The target is a flavin reductase like domain-containing protein from Actinomycetota.

Target sequence: MPSPDPDTFRTAMASLPTGVTIVATSGDDGPAGATANAVTSLSIDPMLMLACLDRGSRTLLAVQAADRFSVSVLHDGQEGVARSFATKAPVAEKWAGVAWSERDGLPAIDDALLWVACDLQDVIAAGDHVILTGAVTDLATASGVPLVFHGGDYQPLG

Starting minibinder: SRDYSDEVLEEMLRLQEELVEVRKEKKRAAGIDGALVAALSEQEARIKAQKRQVEAEALAQQQ

Computed backbone of the complex, before any changes:
Amino acid sequence: MPSPDPDTFRTAMASLPTGVTIVATSGDDGPAGATANAVTSLSIDPMLMLACLDRGSRTLLAVQAADRFSVSVLHDGQEGVARSFATKAPVAEKWAGVAWSERDGLPAIDDALLWVACDLQDVIAAGDHVILTGAVTDLATASGVPLVFHGGDYQPLG
Amino acid sequence: SRDYSDEVLEEMLRLQEELVEVRKEKKRAAGIDGALVAALSEQEARIKAQKRQVEAEALAQQQ
Repeated sequence: MPSPDPDTFRTAMASLPTGVTIVATSGDDGPAGATANAVTSLSIDPMLMLACLDRGSRTLLAVQAADRFSVSVLHDGQEGVARSFATKAPVAEKWAGVAWSERDGLPAIDDALLWVACDLQDVIAAGDHVILTGAVTDLATASGVPLVFHGGDYQPLG
Repeated sequence: SRDYSDEVLEEMLRLQEELVEVRKEKKRAAGIDGALVAALSEQEARIKAQKRQVEAEALAQQQ
């Protein structure tokens, strides 16, 4: 049987609903961050997160250099944040256009449903992405309706 | 991807693998061999500094 082409694969993967996150870190030249939907809790003992970033990503380079990253899980009012951090726009412009703060030395998108601070553990290249695992050092939660990526678009849960 | 070469990523992966191994050795030595823990902590710091240098060189090449 022939393998599916990339467009067929992309369309099919839209059937898998995901949360929407910003994976970020702090560097000497300010924050770096990117929208990521391939993110999950990985383990309770030890407490680990898993996140995937494009192998050529500016954010991946910054995370590896900083040896730490944060995950901000977006609520339904933050589609604009998700779209902005999915582009290759200049880093300073992205961060100037969003409400954010620093917590435990890492970027936190204001009003995110969940923020997790991680010490970088494993970094595993796989195809056009890199898998990061992170040991959880801190977290915070807030109330709200999650932003979901499904059907090729952003929508609220429910 | 288009921002940074495969060579930069390969070097970062190599350094991270070394760092993970150093951290495993530190855990095994913790509470047992303080001199070894100290030496491994210095090695850890050197690897982290090398990662920052790889980033700095990659950023300079983009300018």

All structures and binding effects here are computed rather than measured, so they may be mistaken.

## Mutant 1

Swap in valine 20 to glutamine and lysine 48 to leucine, and the binder ends up with stronger predicted binding. Both helical positions only graze the target beforehand. Now Gln20 rests against the target's Gln121, and Leu48 against its Asp67. Either closer fit could explain the gain. This mutant becomes the template, the design that further edits build on.

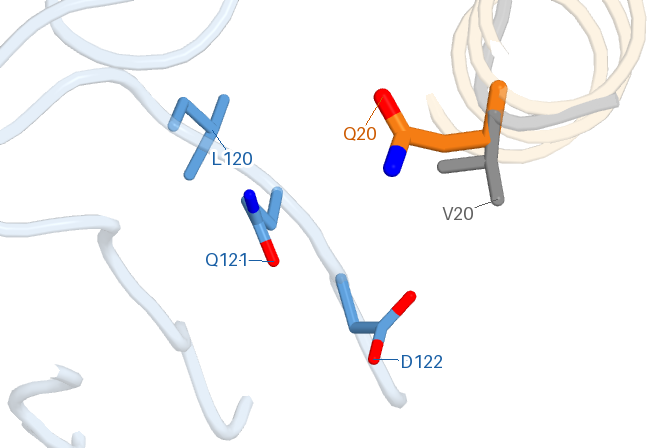
Valine 20 to glutamine near target Gln121 and Asp122, with the old side chain gray, the new one orange and target residues blue. In every panel, a dashed line is a polar contact in that particular model; some don't hold up in repeat predictions, and the text doesn't count them.

## Mutant 2

As a result of glutamine 16 to glutamate and glutamate 55 to phenylalanine, predicted affinity is lost. Phe55 adds the target's Arg58 and Ala62 to the Leu61 and Ala65 that glutamate already covers. But Glu16 trades a hydrogen bond to the target's Gln121 backbone for one to Gln64 and sits near negatively charged Asp67, where repulsion may outweigh the extra packing. The template stays.

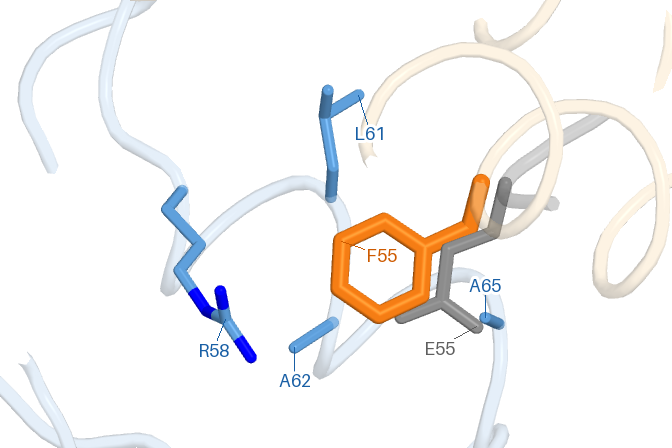
Glutamate 55 to phenylalanine beside target Arg58, Leu61, Ala62 and Ala65.

## Mutant 3

Introducing arginine 2 to tryptophan, methionine 12 to threonine, leucine 13 to isoleucine and arginine 23 to threonine sharply lowers predicted affinity. No reliable bound structure emerges, so the cause is uncertain. In the template, Met12 lies on the target's Gln64 and Ala65, Leu13 touches its Val123, and Arg23 pairs with its Asp67, a salt bridge threonine cannot make.

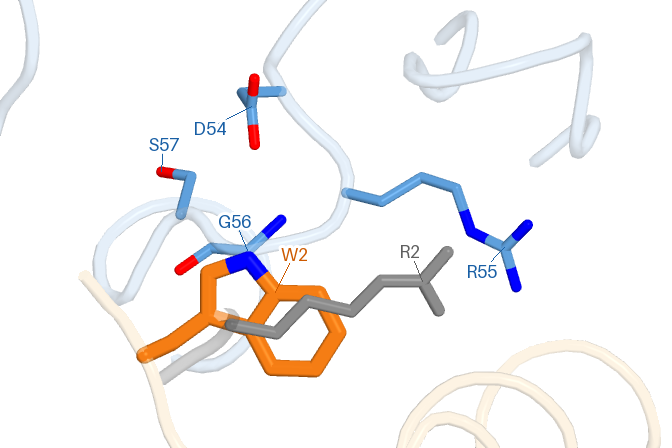
Arginine 2 to tryptophan near target Arg55 and Gly56.

## Mutant 4

Swap in arginine 23 to glutamine and lysine 51 to proline, and predicted binding ends up far weaker, with no trustworthy pose. These edits remove both positive partners of the target's Asp67. Proline also cannot replace lysine's hydrogen bond to the target's Gln64 backbone, and may distort the binder's second helix.

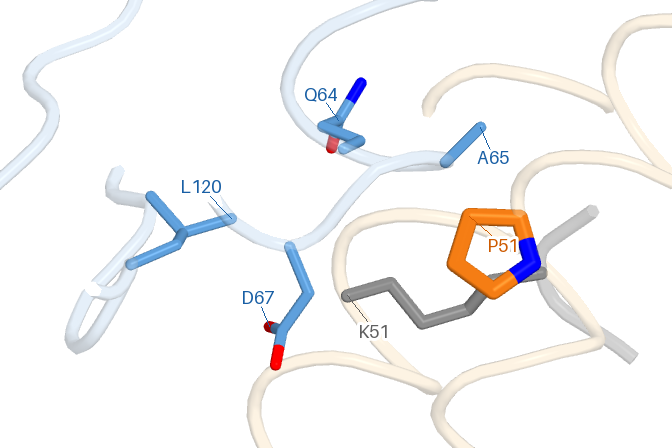
Lysine 51 to proline, overlaid on the template's pose near target Gln64 and Asp67.

## Mutant 5

As a result of arginine 2 to asparagine, aspartate 3 to histidine, aspartate 6 to serine and leucine 9 to glutamate, much of the predicted affinity is lost. Two salt bridges disappear: Asp3 to the target's Lys88, and Asp6 to its Arg55. Glu9 forms a replacement with Arg55 but gives up leucine's hydrophobic contact with the target's Val130, apparently a poor exchange.

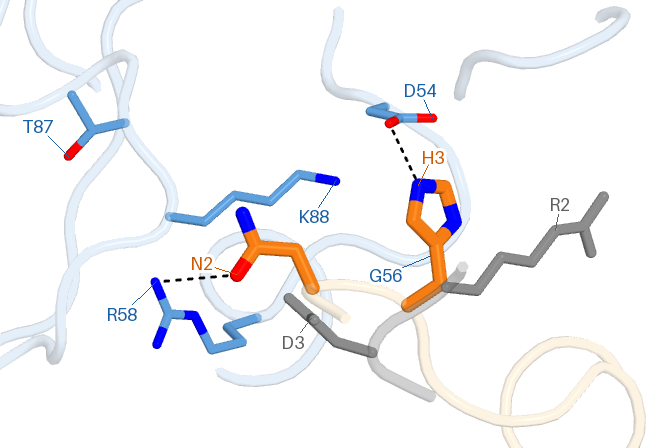
Arginine 2 to asparagine and aspartate 3 to histidine near target Gly56 and Lys88, with the template overlaid on the new pose.

## Mutant 6

Introducing arginine 2 to tyrosine, glutamine 20 to histidine, arginine 52 to phenylalanine and glutamate 55 to valine greatly lowers modelled affinity. His20 slips off the target's Gln121, Phe52 meets its Asp28, and Val55 keeps glutamate's contacts. Elsewhere, the binder's Met12 leaves the target's Ala65. No single change clearly accounts for so large a drop.

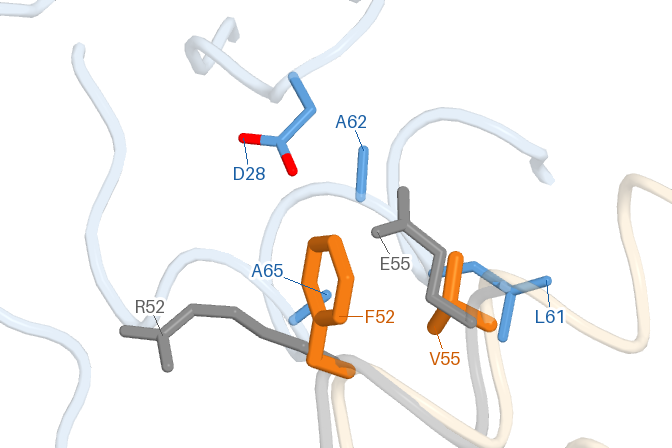
Glutamate 55 to valine and arginine 52 to phenylalanine near target Asp28, Leu61 and Ala65.

## Mutant 7

Swap in aspartate 3 to glutamate, aspartate 6 to glutamine, leucine 9 to aspartate and lysine 51 to valine, and expected binding ends up much weaker. The complex cannot be modelled with confidence. Plausible costs are the charges that paired with the target's Arg55 and Asp67, and the leucine that covered its Val130.

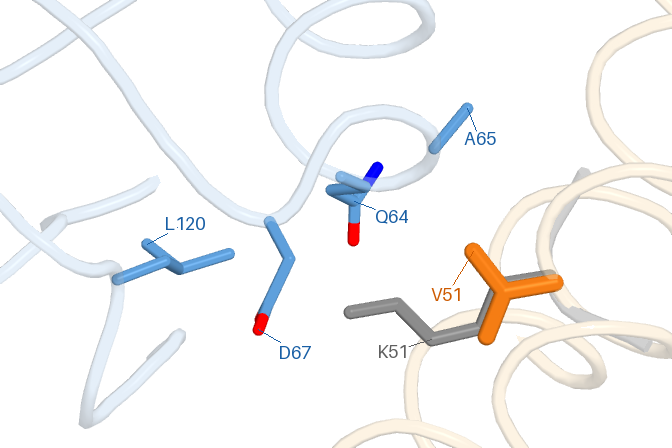
Lysine 51 to valine, overlaid on the template's pose near target Gln64 and Asp67.

## Mutant 8

As a result of arginine 2 to proline and glutamate 55 to phenylalanine, predicted affinity is neither gained nor lost. Pro2 removes a positive charge near the target's Arg55 but also loses the packing there. Phe55 again spreads across the target's helix, with no net benefit. Its tolerance here points to Glu16 as the likely liability in mutant 2. The template stays.

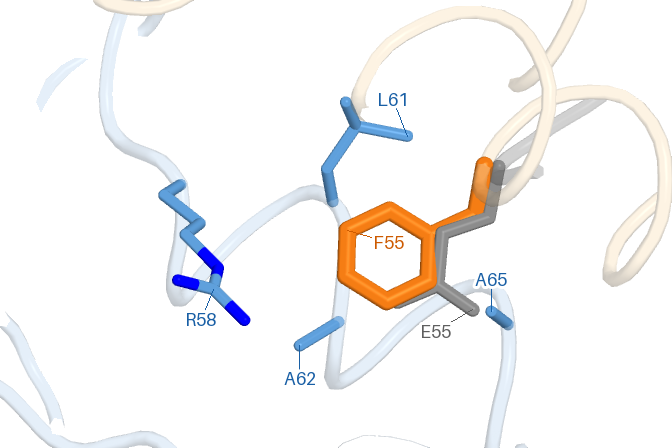
Glutamate 55 to phenylalanine against target Arg58, Leu61, Ala62 and Ala65.

## Mutant 9

Introducing leucine 13 to phenylalanine and glutamine 20 to alanine lowers predicted affinity steeply. Phe13 reaches beyond the target's Val123 to Ala125 and Val130, but the binder's Leu9 loses Val130, perhaps crowded out. Ala20 no longer reaches the target's Gln121. A larger side chain can touch more while disturbing its neighbors.

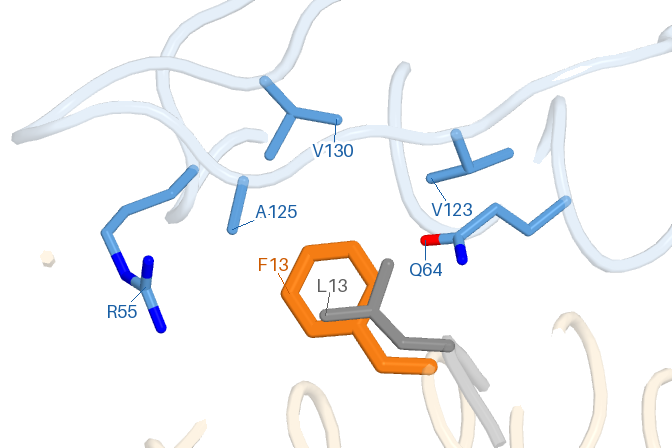
Leucine 13 to phenylalanine beside target Val123, Ala125 and Val130.

## Mutant 10

Swap in arginine 2 to glutamine, methionine 12 to phenylalanine, arginine 23 to glutamate and alanine 58 to glutamine, and modelled binding ends up far weaker, without a dependable pose. Glu23 would face the target's Asp67 with a like charge, and a rigid ring may not fit where flexible Met12 lies against the target's Gln64.

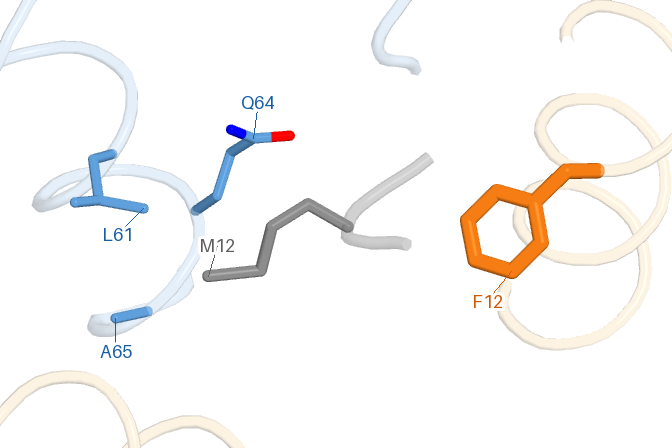
Methionine 12 to phenylalanine, overlaid on the template's pose near target Leu61, Gln64 and Ala65.

## Mutant 11

As a result of tyrosine 4 to glutamine, leucine 13 to tryptophan, arginine 23 to tyrosine and glutamate 55 to phenylalanine, predicted affinity falls heavily. The pose is unresolved. Since Phe55 is tolerated in mutant 8, suspicion falls on losing the ring against the target's Arg58 and Leu61, adding bulk at its Val123, or breaking a salt bridge to its Asp67.

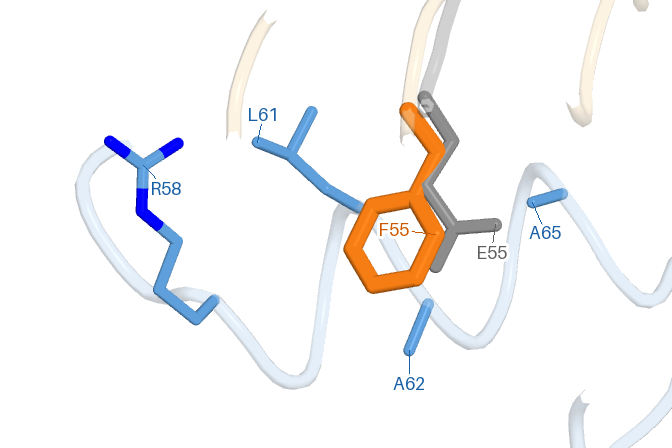
Glutamate 55 to phenylalanine near target Arg58, Leu61 and Ala65.

## Mutant 12

Introducing aspartate 3 to serine and leucine 59 to valine keeps predicted affinity about level. Ser3 gives up the salt bridge to the target's Lys88, and Val59 withdraws from its Arg58. Neither contact seems essential, perhaps because both come from near the binder's ends. The template is unchanged.

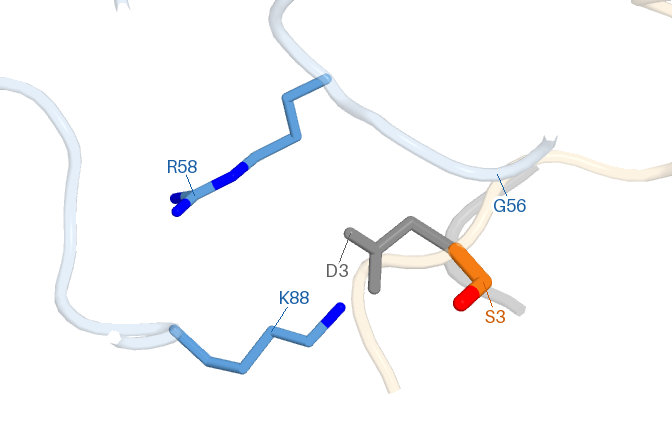
Aspartate 3 to serine near target Gly56 and Lys88.

## Mutant 13

Swap in arginine 2 to histidine, tyrosine 4 to phenylalanine, glutamine 20 to leucine and arginine 52 to glutamine, and the binder is predicted to bind much like the template, which stays. Phe4 preserves the packing on the target's Ser57, Arg58 and Leu61 and adds a backbone hydrogen bond to Gly56, suggesting the hydroxyl is dispensable. Leu20 still covers the target's Gln121, so reach may matter more than polarity there.

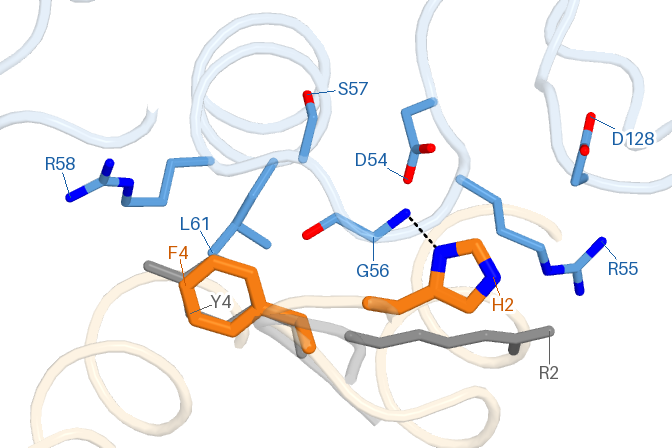
Tyrosine 4 to phenylalanine and arginine 2 to histidine near target Gly56, Arg58 and Leu61.

## Mutant 14

As a result of glutamate 55 to leucine and leucine 59 to valine, modelled affinity is lost. Leu55 touches the same target residues as glutamate, Leu61 and Ala65, while Val59 lets go of the target's Arg58. Val59 is tolerated in mutant 12, so Leu55 or the combination may be responsible, though the contacts do not show why.

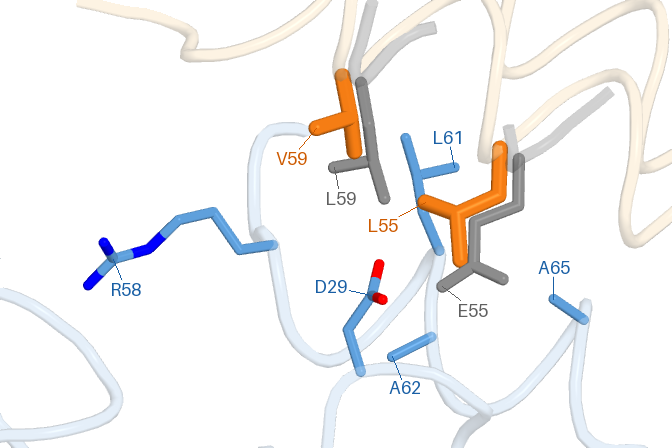
Glutamate 55 to leucine and leucine 59 to valine near target Arg58, Leu61 and Ala65.

## Mutant 15

Introducing glutamate 11 to threonine, isoleucine 32 to valine, glutamate 55 to phenylalanine and leucine 59 to glutamate raises predicted affinity. Phe55 covers the target's Arg58, Leu61, Ala62 and Ala65, and Glu59 adds a salt bridge to that same arginine. Thr11 and Val32 make no lasting target contact. The ring and the charge may work together, although no edit is isolated. This mutant becomes the template.

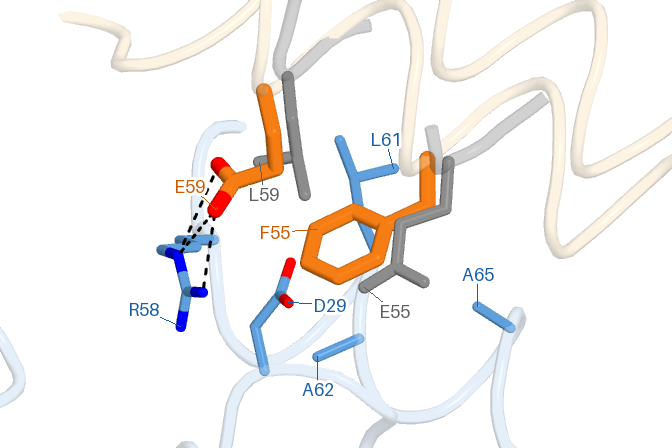
Glutamate 55 to phenylalanine and leucine 59 to glutamate beside target Arg58, Leu61, Ala62 and Ala65.

## Mutant 16

Swap in leucine 9 to serine, glutamine 20 to isoleucine, leucine 48 to methionine and phenylalanine 55 to isoleucine, and predicted binding ends up far weaker, with no credible pose. Hydrophobic side chains shrink opposite the target's Val130 and Leu61. Isoleucine also lacks the amide of Gln20, which in this template hydrogen-bonds to the target's Gln121 backbone and Asp122.

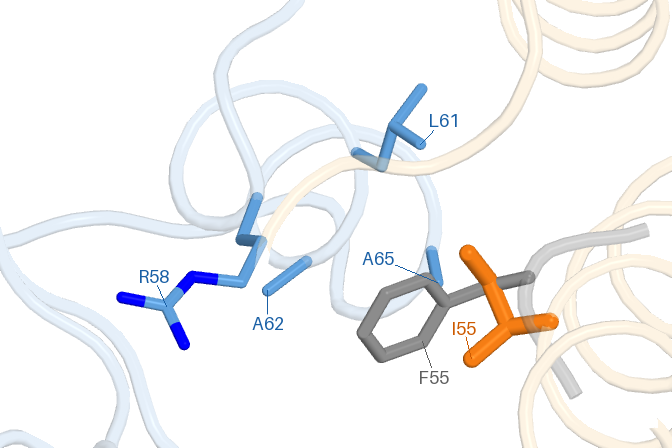
Phenylalanine 55 to isoleucine near target Arg58, Leu61 and Ala65.

## Mutant 17

As a result of serine 1 to tryptophan, valine 8 to methionine, methionine 12 to tryptophan and phenylalanine 55 to isoleucine, expected affinity drops sharply. The binder's placement is uncertain. Larger residues at 8 and 12 may crowd the target's Leu61 and Gln64, while isoleucine probably covers less of that helix than the ring does.

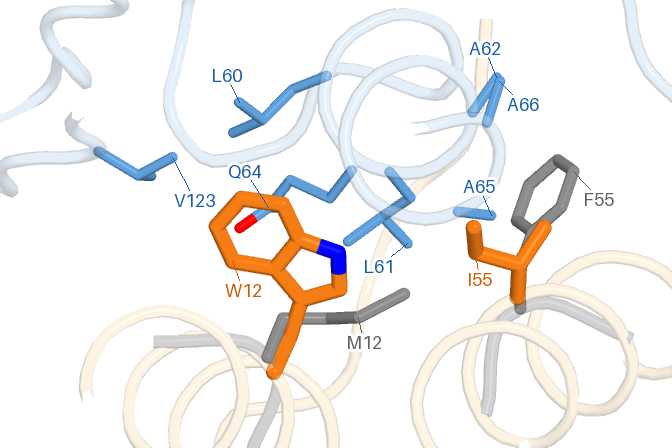
Phenylalanine 55 to isoleucine and methionine 12 to tryptophan, overlaid on the template's pose near target Leu61, Gln64 and Ala65.

## Mutant 18

Introducing aspartate 6 to glutamate and glutamine 16 to glutamate lowers predicted affinity. Glu6 keeps the salt bridge to the target's Arg55. Glu16 again abandons the target's Gln121 backbone and approaches its Asp67, making it the likelier cause. The binder's Leu9 and Leu13 also lose the target's Val130 and Val123.

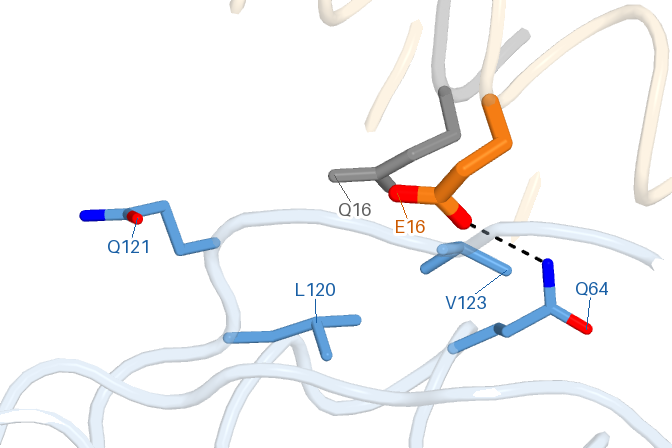
Glutamine 16 to glutamate near target Gln64, Gln121 and Val123.

## Mutant 19

Swap in arginine 2 to glutamate, aspartate 3 to glutamate, leucine 13 to glutamine and glutamate 59 to valine, and modelled binding ends up much weaker. Gln13 hydrogen-bonds to the target's Val123 backbone in place of hydrophobic packing. Salt bridges to the target's Lys88 and Arg58 vanish, as does Gln16's bond to its Gln121. These losses probably add up.

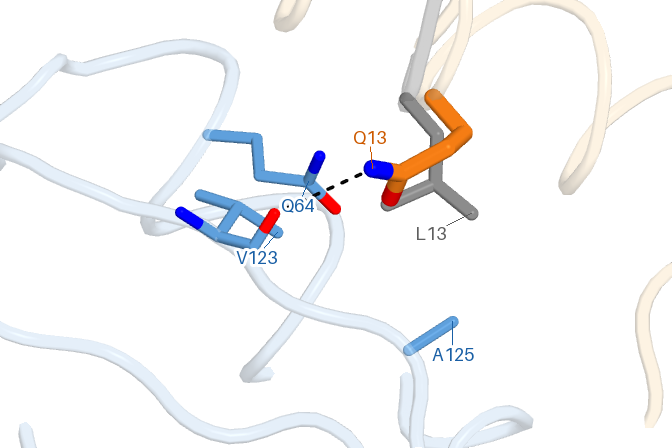
Leucine 13 to glutamine beside target Val123 and Ala125.

## What the predictions favor

The best design is mutant 15, which also carries both edits from mutant 1: SRDYSDEVLETMLRLQEELQEVRKEKKRAAGVDGALVAALSEQEARILAQKRQVFAEAEAQQQ

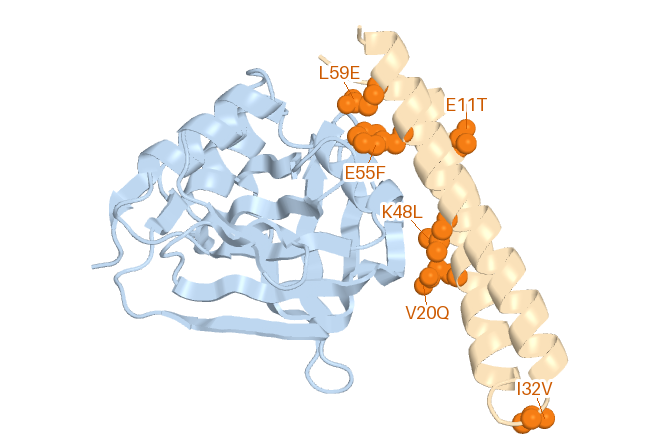
The final complex, with the target pale blue, the binder pale orange and side chains that differ from the start as orange spheres.

On the binder's first helix, the predictions favor leucines at 9 and 13 against the target's Val130 and Val123, methionine at 12 against its Gln64, and neutral glutamines at 16 and 20 along its Gln121, though leucine also appears to serve at 20. On the second helix, they favor Leu48 against the target's Asp67, and Phe55 with Glu59 over its Arg58 to Ala65 stretch. An aromatic ring at binder position 4 covers the target's Arg58 and Leu61 too.

Charges should complement the target: Arg23 and Lys51 for its Asp67, and Asp6 and Glu10 for its Arg55. Binder positions 2 and 3 look more forgiving.

The predictions argue against glutamate at 16, polar residues at 9 or 13, large rings at 12 or 13, and removing either positive partner of the target's Asp67. Each of these comes bundled with other edits, so treat them as trends rather than individually established effects.